# Mutating a minibinder against the bacterial nucleoside triphosphatase NudI

Target, NudI: MRQRTIVCPLIQNDGAYLLCKMADDRGVFPGQWAISGGGVEPGERIEEALRREIREELGEQLLLTEITPWTFSDDIRTKTYADGRKEEIYMIYLIFDCVSANREVKINEEFQDYAWVKPEDLVHYDLNVATRKTLRLKGLL

Starting binder: SDRERYEALVEEDKALARQILRILRQLRALKGSGNEGEIRRLKRELARLKAEIRAVMAQERGYDERAKAKRRANGLGSSSSWN

The predicted pose of the binder on its target:
């Protein structure tokens, strides 16, 4: 079974948390909201990977004052390929508490929108399962 | 080493971001105060810090590109995103 390590920045600024709306494949249903994140590449250190993913997905104008390891979780996910073949993937999520100096975000093609969301408003967002679990663990839901 | 220099750049990046945040808070506190001289001084310092952090971030990009090239040369490239 293949293993992937995913770095996930939970970014806050002035009491609000950054969520990104995932792009719709077909546009039939609204994309779910998530914290950003991506895979650690071979030979890459963990904070190195986190900073690269933030730059690629959220832009270079988002200035980070703090990056602190917080927690981890894991899951076994089934990936279905275009030819119908299925693969189980062991996922390890490394979650970081991050603080930004500003709110300047430039999302890439993985997302269609973003929002800075205060804790009391998180309940109104259609969060994907992993993000909902993360926010619940943080005591924000 | 190249990695050690990168790690020093990352710490400088975060330190500059903290300085920028402090200036932004000071400007917020002076809003409407009539202290135009101090506001102008802080705005000049903010511009200098933004130029500094941009230069530091450019060096971080240089490291990222070299590290990415090494991984590709060794056949270690992978998907850039997952969600």
């Amino acid at each position: 079974m293949r293993q992937r390590t995913i770095v996930c920045p939970l970014i806050q600024n002035d009491g609000a948390y950054l969520l990104c709306k995932m792009a719709d494949d077909r546009g039939v249903f609204p994309g779910q909201w998530a914290i950003s994140g991506g895979g650690v590449e071979p030979g890459e250190r963990i904070e190195e990977a986190l900073r690269r993913e933030i730059r690629e997905e959220l832009g270079e104008q988002l200035l980070l004052t703090e990056i602190t390891p917080w927690t981890f979780s894991d899951d076994i996910r089934t990936k279905t390929y275009a030819d119908g073949r299925k693969e189980e993937i062991y996922m390890i999520y490394l979650i970081f508490d991050c603080v930004s100096a500003n709110r300047e975000v430039k999302i890439n093609e993985e997302f269609q929108d973003y929002a800075w969301v205060k804790p009391e408003d998180l309940v109104h967002y259609d969060l994907n399962v992993a993000t909902r679990k993360t926010l619940r663990l943080k005591g924000l839901l | 080493s190249d990695r050690e220099r990168y790690e020093a750049l990352v710490e400088e990046d975060k330190a500059l971001a903290r300085q920028i945040l402090r200036i932004l808070r000071q400007l917020r506190a002076l809003k409407g105060s009539g202290n135009e001289g101090e506001i102008r001084r802080l705005k000049r310092e903010l511009a200098r810090l933004k130029a500094e952090i941009r230069a530091v971030m450019a060096q971080e990009r240089g490291y990222d590109e070299r590290a990415k090239a090494k991984r590709r040369a060794n056949g270690l490239g992978s998907s850039s995103s997952w969600n």

The binder's two helices lay across a site with two kinds of surface. One was charged, centred on NudI's helical Glu48, Arg51, Arg52 and Arg55, with Glu41 and Glu60 in loops. The other was uncharged, formed by NudI's Leu63, Thr65 and Ala101. The binder ended in a serine-rich tail.

All structures and changes in binding described here were computed predictions, unconfirmed by experiment. Each mutant was made from the running best and compared with it.

## K50Y/D64W

Binder Lys50 had no lasting contact, while Asp64 formed a salt bridge with NudI's Arg55 but sat near the target's like-charged Glu48. The modelled interface improved, and this mutant became the running best.

Tyr50 rested against target Leu63, and Trp64 against target Arg51, Arg52 and Arg55. A broad indole ring suits arginine side chains, and removing the aspartate probably eased repulsion, though this mutant could not separate the two mutations' effects.

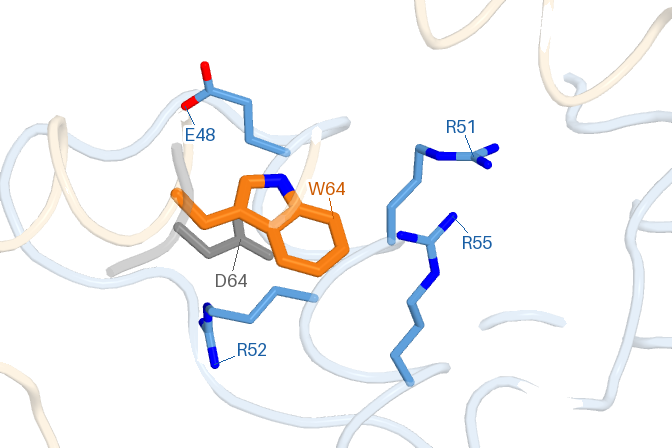
D64W beside target Glu48, Arg51, Arg52 and Arg55, with the old side chain gray, the new one orange and target residues blue. Throughout, dashed lines are the polar contacts of just the one model drawn; the text goes by what most predictions agree on, which may be fewer bonds.

## R54F

Arg54, in the binder's second helix, had no consistent partner on NudI. With phenylalanine there, the modelled interface deteriorated sharply. The binder could not be placed reliably, leaving no contacts to explain why.

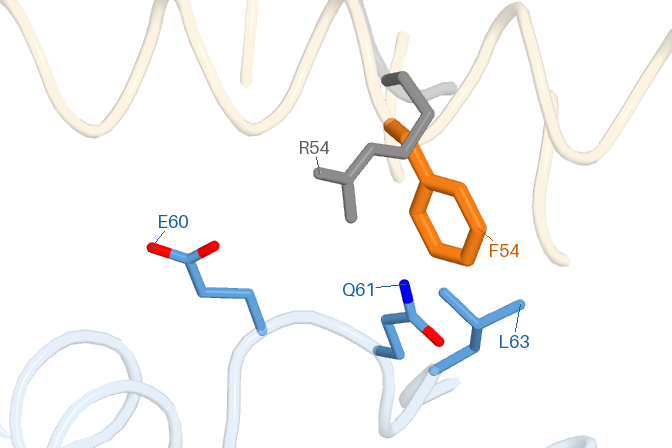
R54F with target Glu60, Gln61 and Leu63.

## S81G

Ser81, in the binder's tail, only grazed target Arg4 and Glu110. Glycine left the modelled interface essentially unchanged and was not kept. It made no stable contact, suggesting that the serine had contributed little.

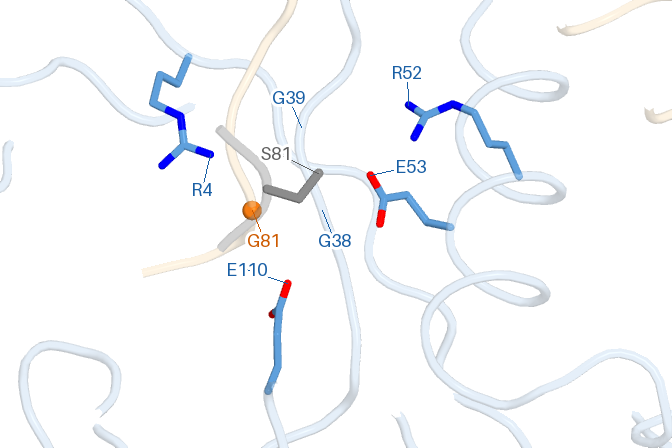
S81G with target residues including Arg4 and Glu110.

## R18K

From the first helix, binder Arg18 lay against target Thr65 and hydrogen-bonded to its backbone. The modelled interface held level, and arginine stayed. Lys18 kept the packing without the hydrogen bond, and binder Glu60 lost its salt bridge to target Arg51, so neither bond seemed essential.

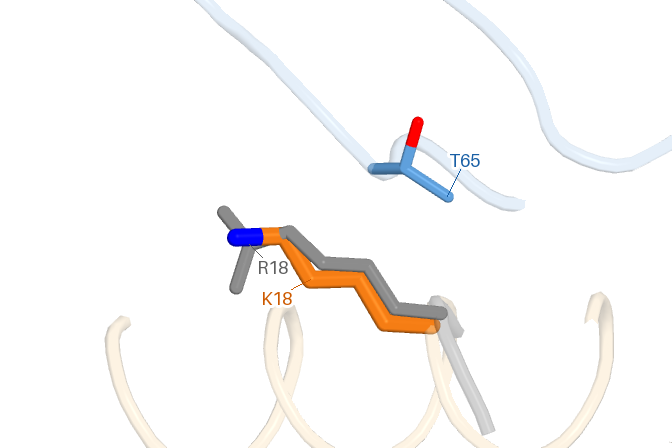
R18K beside target Thr65.

## R54L

Leucine replaced binder Arg54, which had no regular hold on the target. A large deterioration of the modelled interface followed, with no dependable pose. Since both hydrophobic replacements fared poorly, charge or polarity may have mattered here, perhaps because target Glu60 lay nearby.

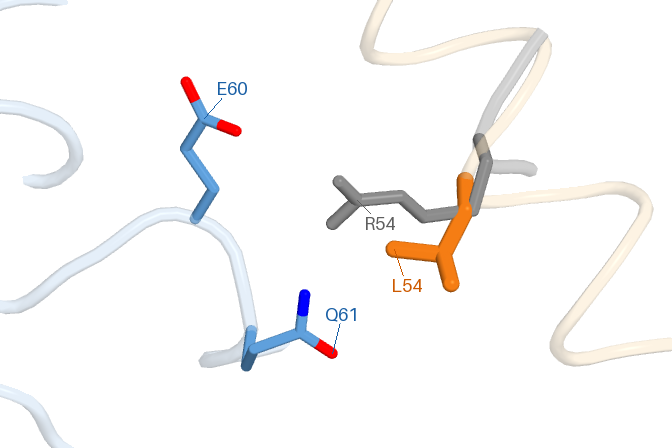
R54L with target Glu60 and Gln61.

## K14R

Binder Lys14, in the first helix, brushed target Arg51, Leu64 and Thr65. Arginine made little difference to the modelled interface and was not adopted. It settled against Thr65, while salt bridges elsewhere were gained with target Glu66 and lost with target Arg51, possibly an even trade.

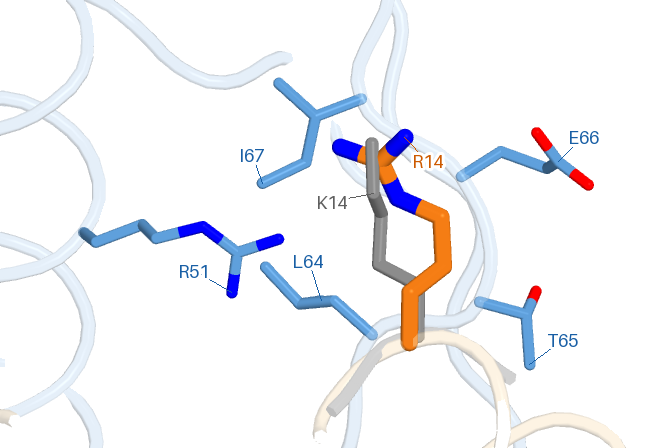
K14R with target Arg51 and Leu64 through Ile67.

## K14L/E60Y

Binder Lys14 touched NudI only lightly, whereas the binder's Glu60, in the second helix, paired with target Arg51 and Arg55. The modelled interface deteriorated severely. No credible pose emerged; removing two charges beside a charged surface may have been responsible, but neither mutation was tested alone.

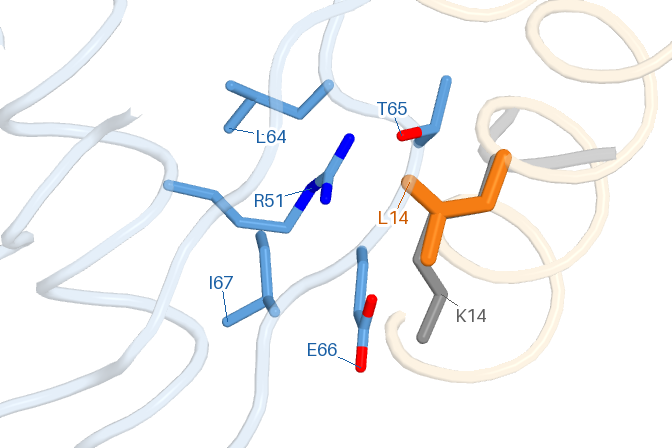
K14L overlaid on the earlier pose, with target Arg51 and Leu64 through Ile67.

## R3D/A17T

In the first helix, binder Arg3 sat near the like-charged target Arg45, and Ala17 nestled against target Leu63 and Thr65. Together these mutations made the modelled interface much worse.

Asp3 found no partner, and Thr17 touched only Leu63. Binder Arg18 also lost its grip on target Thr65, suggesting that the branched threonine crowded a close fit, although the charge reversal may have contributed.

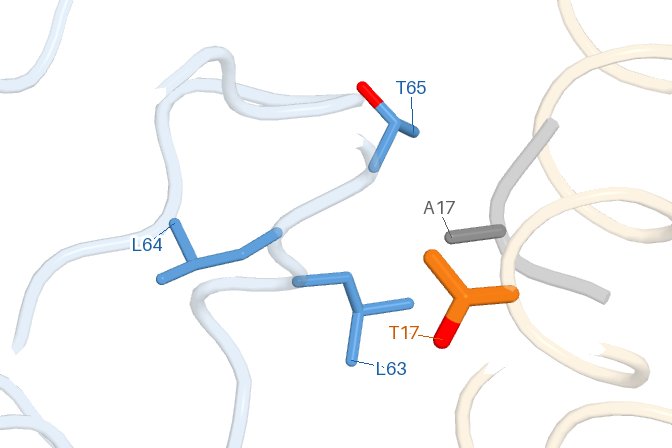
A17T beside target Leu63, Leu64 and Thr65.

## Y6Q/Y50F

Binder Tyr6, in the first helix, skimmed target Glu48 and Arg51, while Tyr50 leaned on target Leu63. The modelled interface deteriorated greatly. Phe50 still reached Leu63, but Gln6 had no lasting contact and the binder shifted. Losing either the ring at position 6 or the hydroxyl at 50 could have unsettled it.

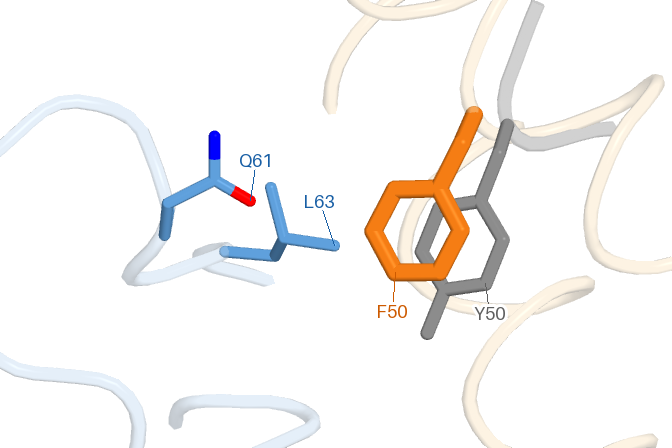
Y50F with target Gln61 and Leu63.

## Y6E

This mutant changed only binder Tyr6, at the edge of target Glu48 and Arg51. The modelled interface was far poorer, and the binder's placement became uncertain. Glutamate may have been repelled by Glu48, but loss of the aromatic ring would also fit the glutamine result.

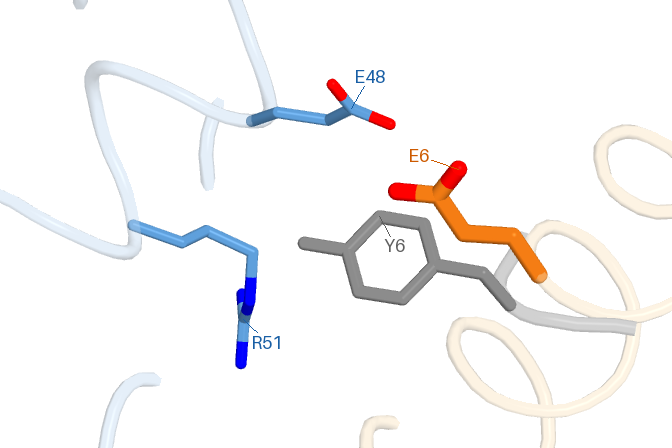
Y6E overlaid on the earlier pose, with target Glu48 and Arg51.

## E60L/N83D

Binder Glu60 bridged target Arg51 and Arg55, and the binder's terminal Asn83 hydrogen-bonded to the backbone of target Ile35. The modelled interface deteriorated steeply, with no trustworthy pose. Both mutants lacking this glutamate fared badly, hinting that an acid suited the arginines, though each carried a second mutation.

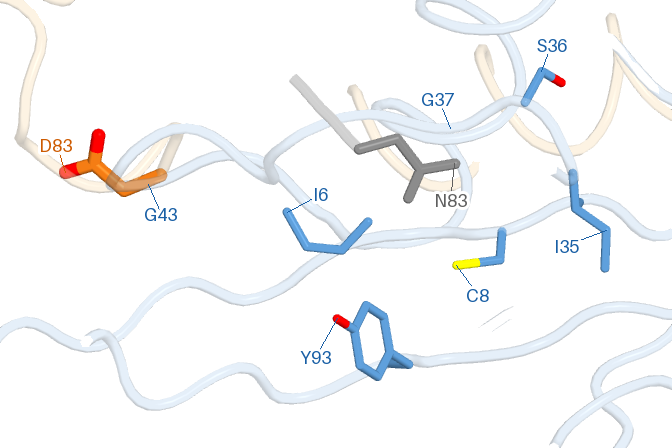
N83D overlaid on the earlier pose, with target residues including Ile35, Ser36 and Gly37.

## R61K/S80E

Binder Arg61, in the second helix, formed a salt bridge with target Glu60, and tail residue Ser80 made a backbone hydrogen bond to target Arg4. The modelled interface stayed about the same, and neither mutation was kept. Lys61 scarcely reached Glu60, while Glu80 paired with target Arg2, so loss and gain may have cancelled.

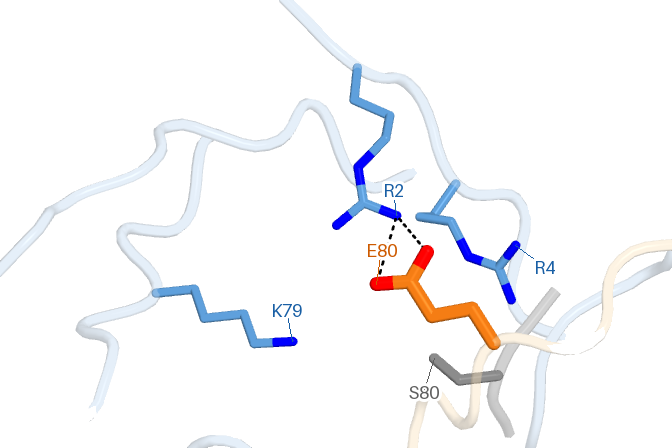
S80E with target Arg2, Arg4 and Lys79.

## Y6A/L24D

Both first-helix residues made glancing contacts, Tyr6 with target Glu48 and Arg51, and Leu24 with target Ala101. Replacing them caused the modelled interface to deteriorate sharply.

Ala6 lost touch with NudI, Asp24 only grazed Ala101, and contacts with target Arg55 fell away. The missing ring was again a plausible cause, as was aspartate's poor fit in helices.

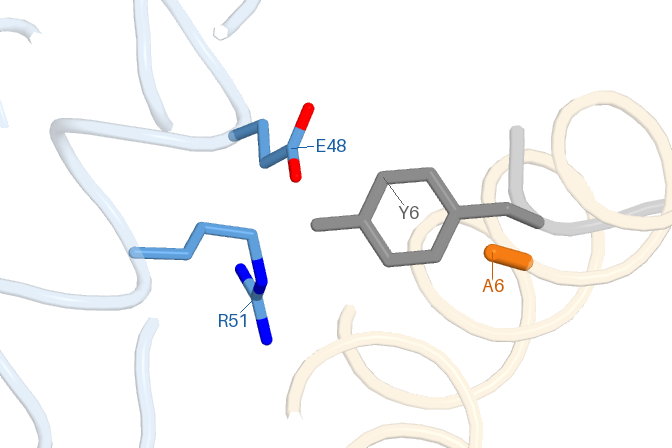
Y6A with target Glu48 and Arg51.

## L21V/S81R

Binder Leu21, in the first helix, packed against target Ala101, while Ser81 brushed target Arg4 and Glu110. The modelled interface deteriorated. Val21 met target Thr65 instead, binder Arg18 lost that threonine, and Arg81 just reached target Arg26. Valine may have been too short to reach Ala101, though its effect was not isolated.

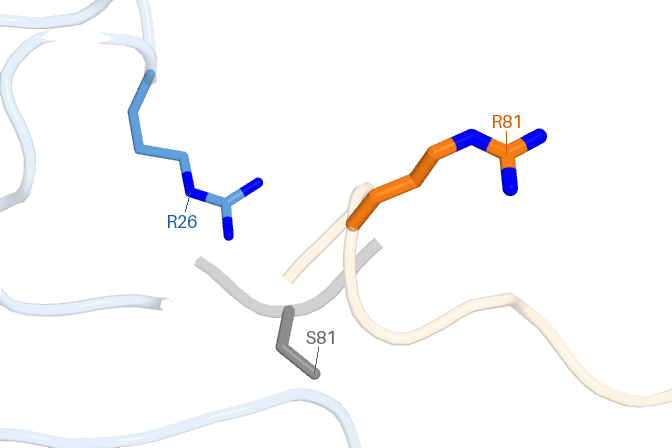
S81R near target Arg26, with the old binder overlaid on the new pose.

## W64D/W82S

Binder Trp64 covered target Arg51, Arg52 and Arg55, and the tail's Trp82 lightly touched target residues including Arg4 and Ile6. Without these tryptophans, the modelled interface deteriorated.

Asp64 regained its salt bridge to Arg55, and Ser82 made no stable contact. This agreed with the first mutant in suggesting that aromatic packing served the arginines better than an ion pair, although Trp82 may also have mattered.

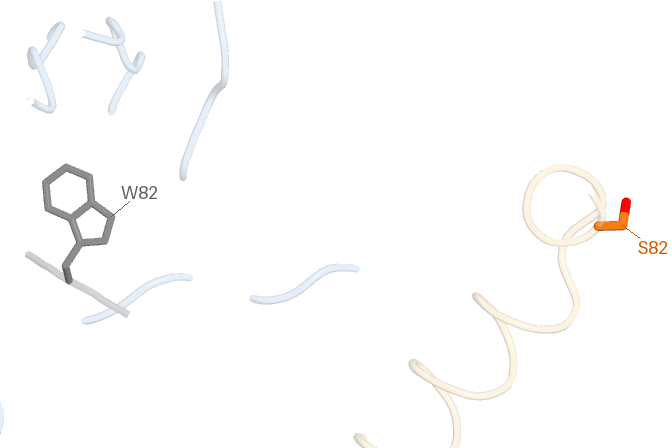
W82S with the old binder overlaid on the new pose and no target residue close enough to draw.

## R61F/S79T

Binder Arg61 paired with target Glu60, and Ser79 in the tail skimmed target Glu41. The modelled interface deteriorated badly, and no pose was convincing. Since lysine had been tolerated at position 61, loss of the positive charge seemed the likelier cause.

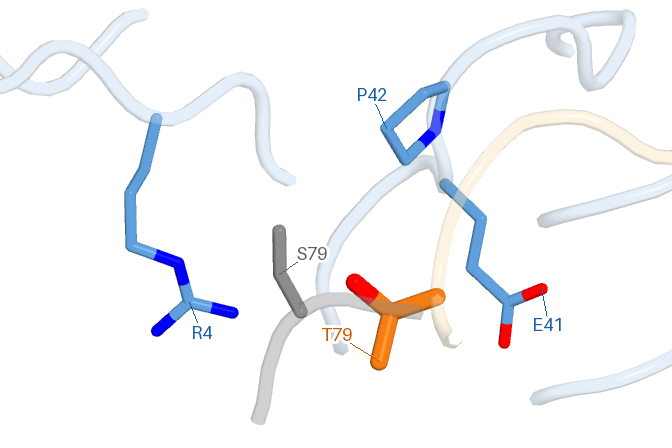
S79T overlaid on the earlier pose, with target Arg4, Glu41 and Pro42.

## M57K

Met57, in the binder's second helix, lay against target Arg55. With lysine, the modelled interface improved, giving a new running best.

Lys57 packed against target Glu60 instead, and binder Arg3 regained a salt bridge with target Glu48, although binder Asp13 and Glu60 lost theirs with Arg55. A positive charge near the target's Glu60 probably helped, even without a direct salt bridge.

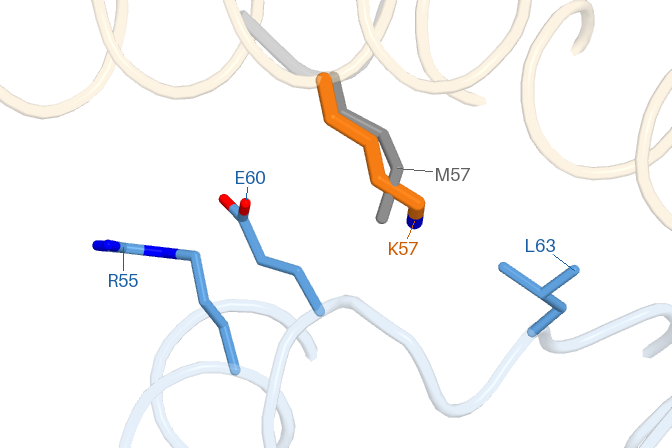
M57K with target Arg55, Glu60 and Leu63.

## K57E

This mutation reversed the charge of binder Lys57, which rested on target Glu60. The modelled interface deteriorated. Glu57 formed a salt bridge with target Arg55, but that apparently did not repay the cost of putting an acid near the target's Glu60.

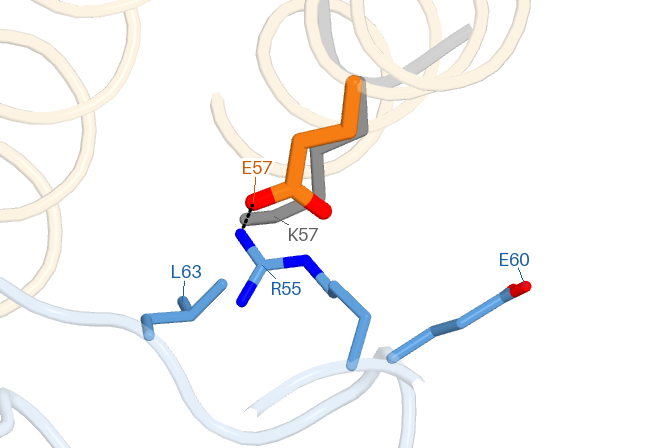
K57E with target Arg55, Glu60 and Leu63.

## S78D

Ser78, in the binder's tail, had no persistent contact with NudI. The modelled interface was much as before, so serine stayed. Asp78 also found no partner, which probably explained the indifference, although binder Arg71 picked up a contact with target Pro42.

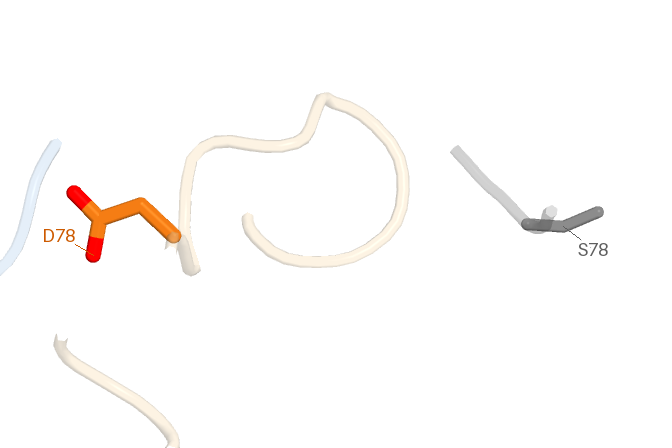
S78D with the old binder overlaid on the new pose and no target residue close enough to draw.

## The overall best: K50Y/M57K/D64W

Final binder: SDRERYEALVEEDKALARQILRILRQLRALKGSGNEGEIRRLKRELARLYAEIRAVKAQERGYWERAKAKRRANGLGSSSSWN

Its modelled interface was far better than the starting design's and was predicted with confidence.

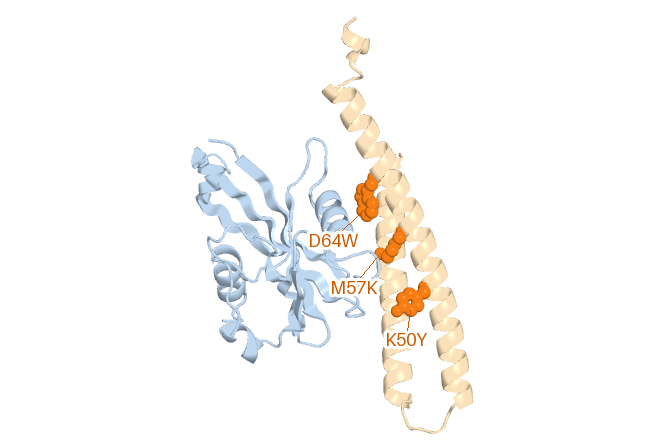
The final complex, with NudI pale blue, the binder pale orange and the mutated side chains as orange spheres.

## What NudI wants from a binder

On the charged surface, the predictions favored a large aromatic at binder position 64, lying across target Arg51, Arg52 and Arg55. It arrived together with Tyr50 against target Leu63, so the two shared the credit. Near target Glu60 they favored positive side chains at binder positions 57 and, less certainly, 61. Binder Arg3, Tyr6 and Tyr63 engaged target Glu48, and binder Arg71 paired with target Glu41.

On the uncharged surface, the predictions favored keeping the binder's close packing: small Ala17 and neighbouring Ile20 against target Leu63, arginine or lysine at 14 and 18 by target Thr65, and Leu21 reaching target Ala101.

They argued against hydrophobic residues at binder position 54 and acids at 6 or 57, and, from paired mutations, against losing the ring at 6, the acid at 60 or the positive charge at 61. Sparse contact did not make a position free to change: the tail tolerated S78D and S81G, but binder Tyr6 and Arg54 were best left alone.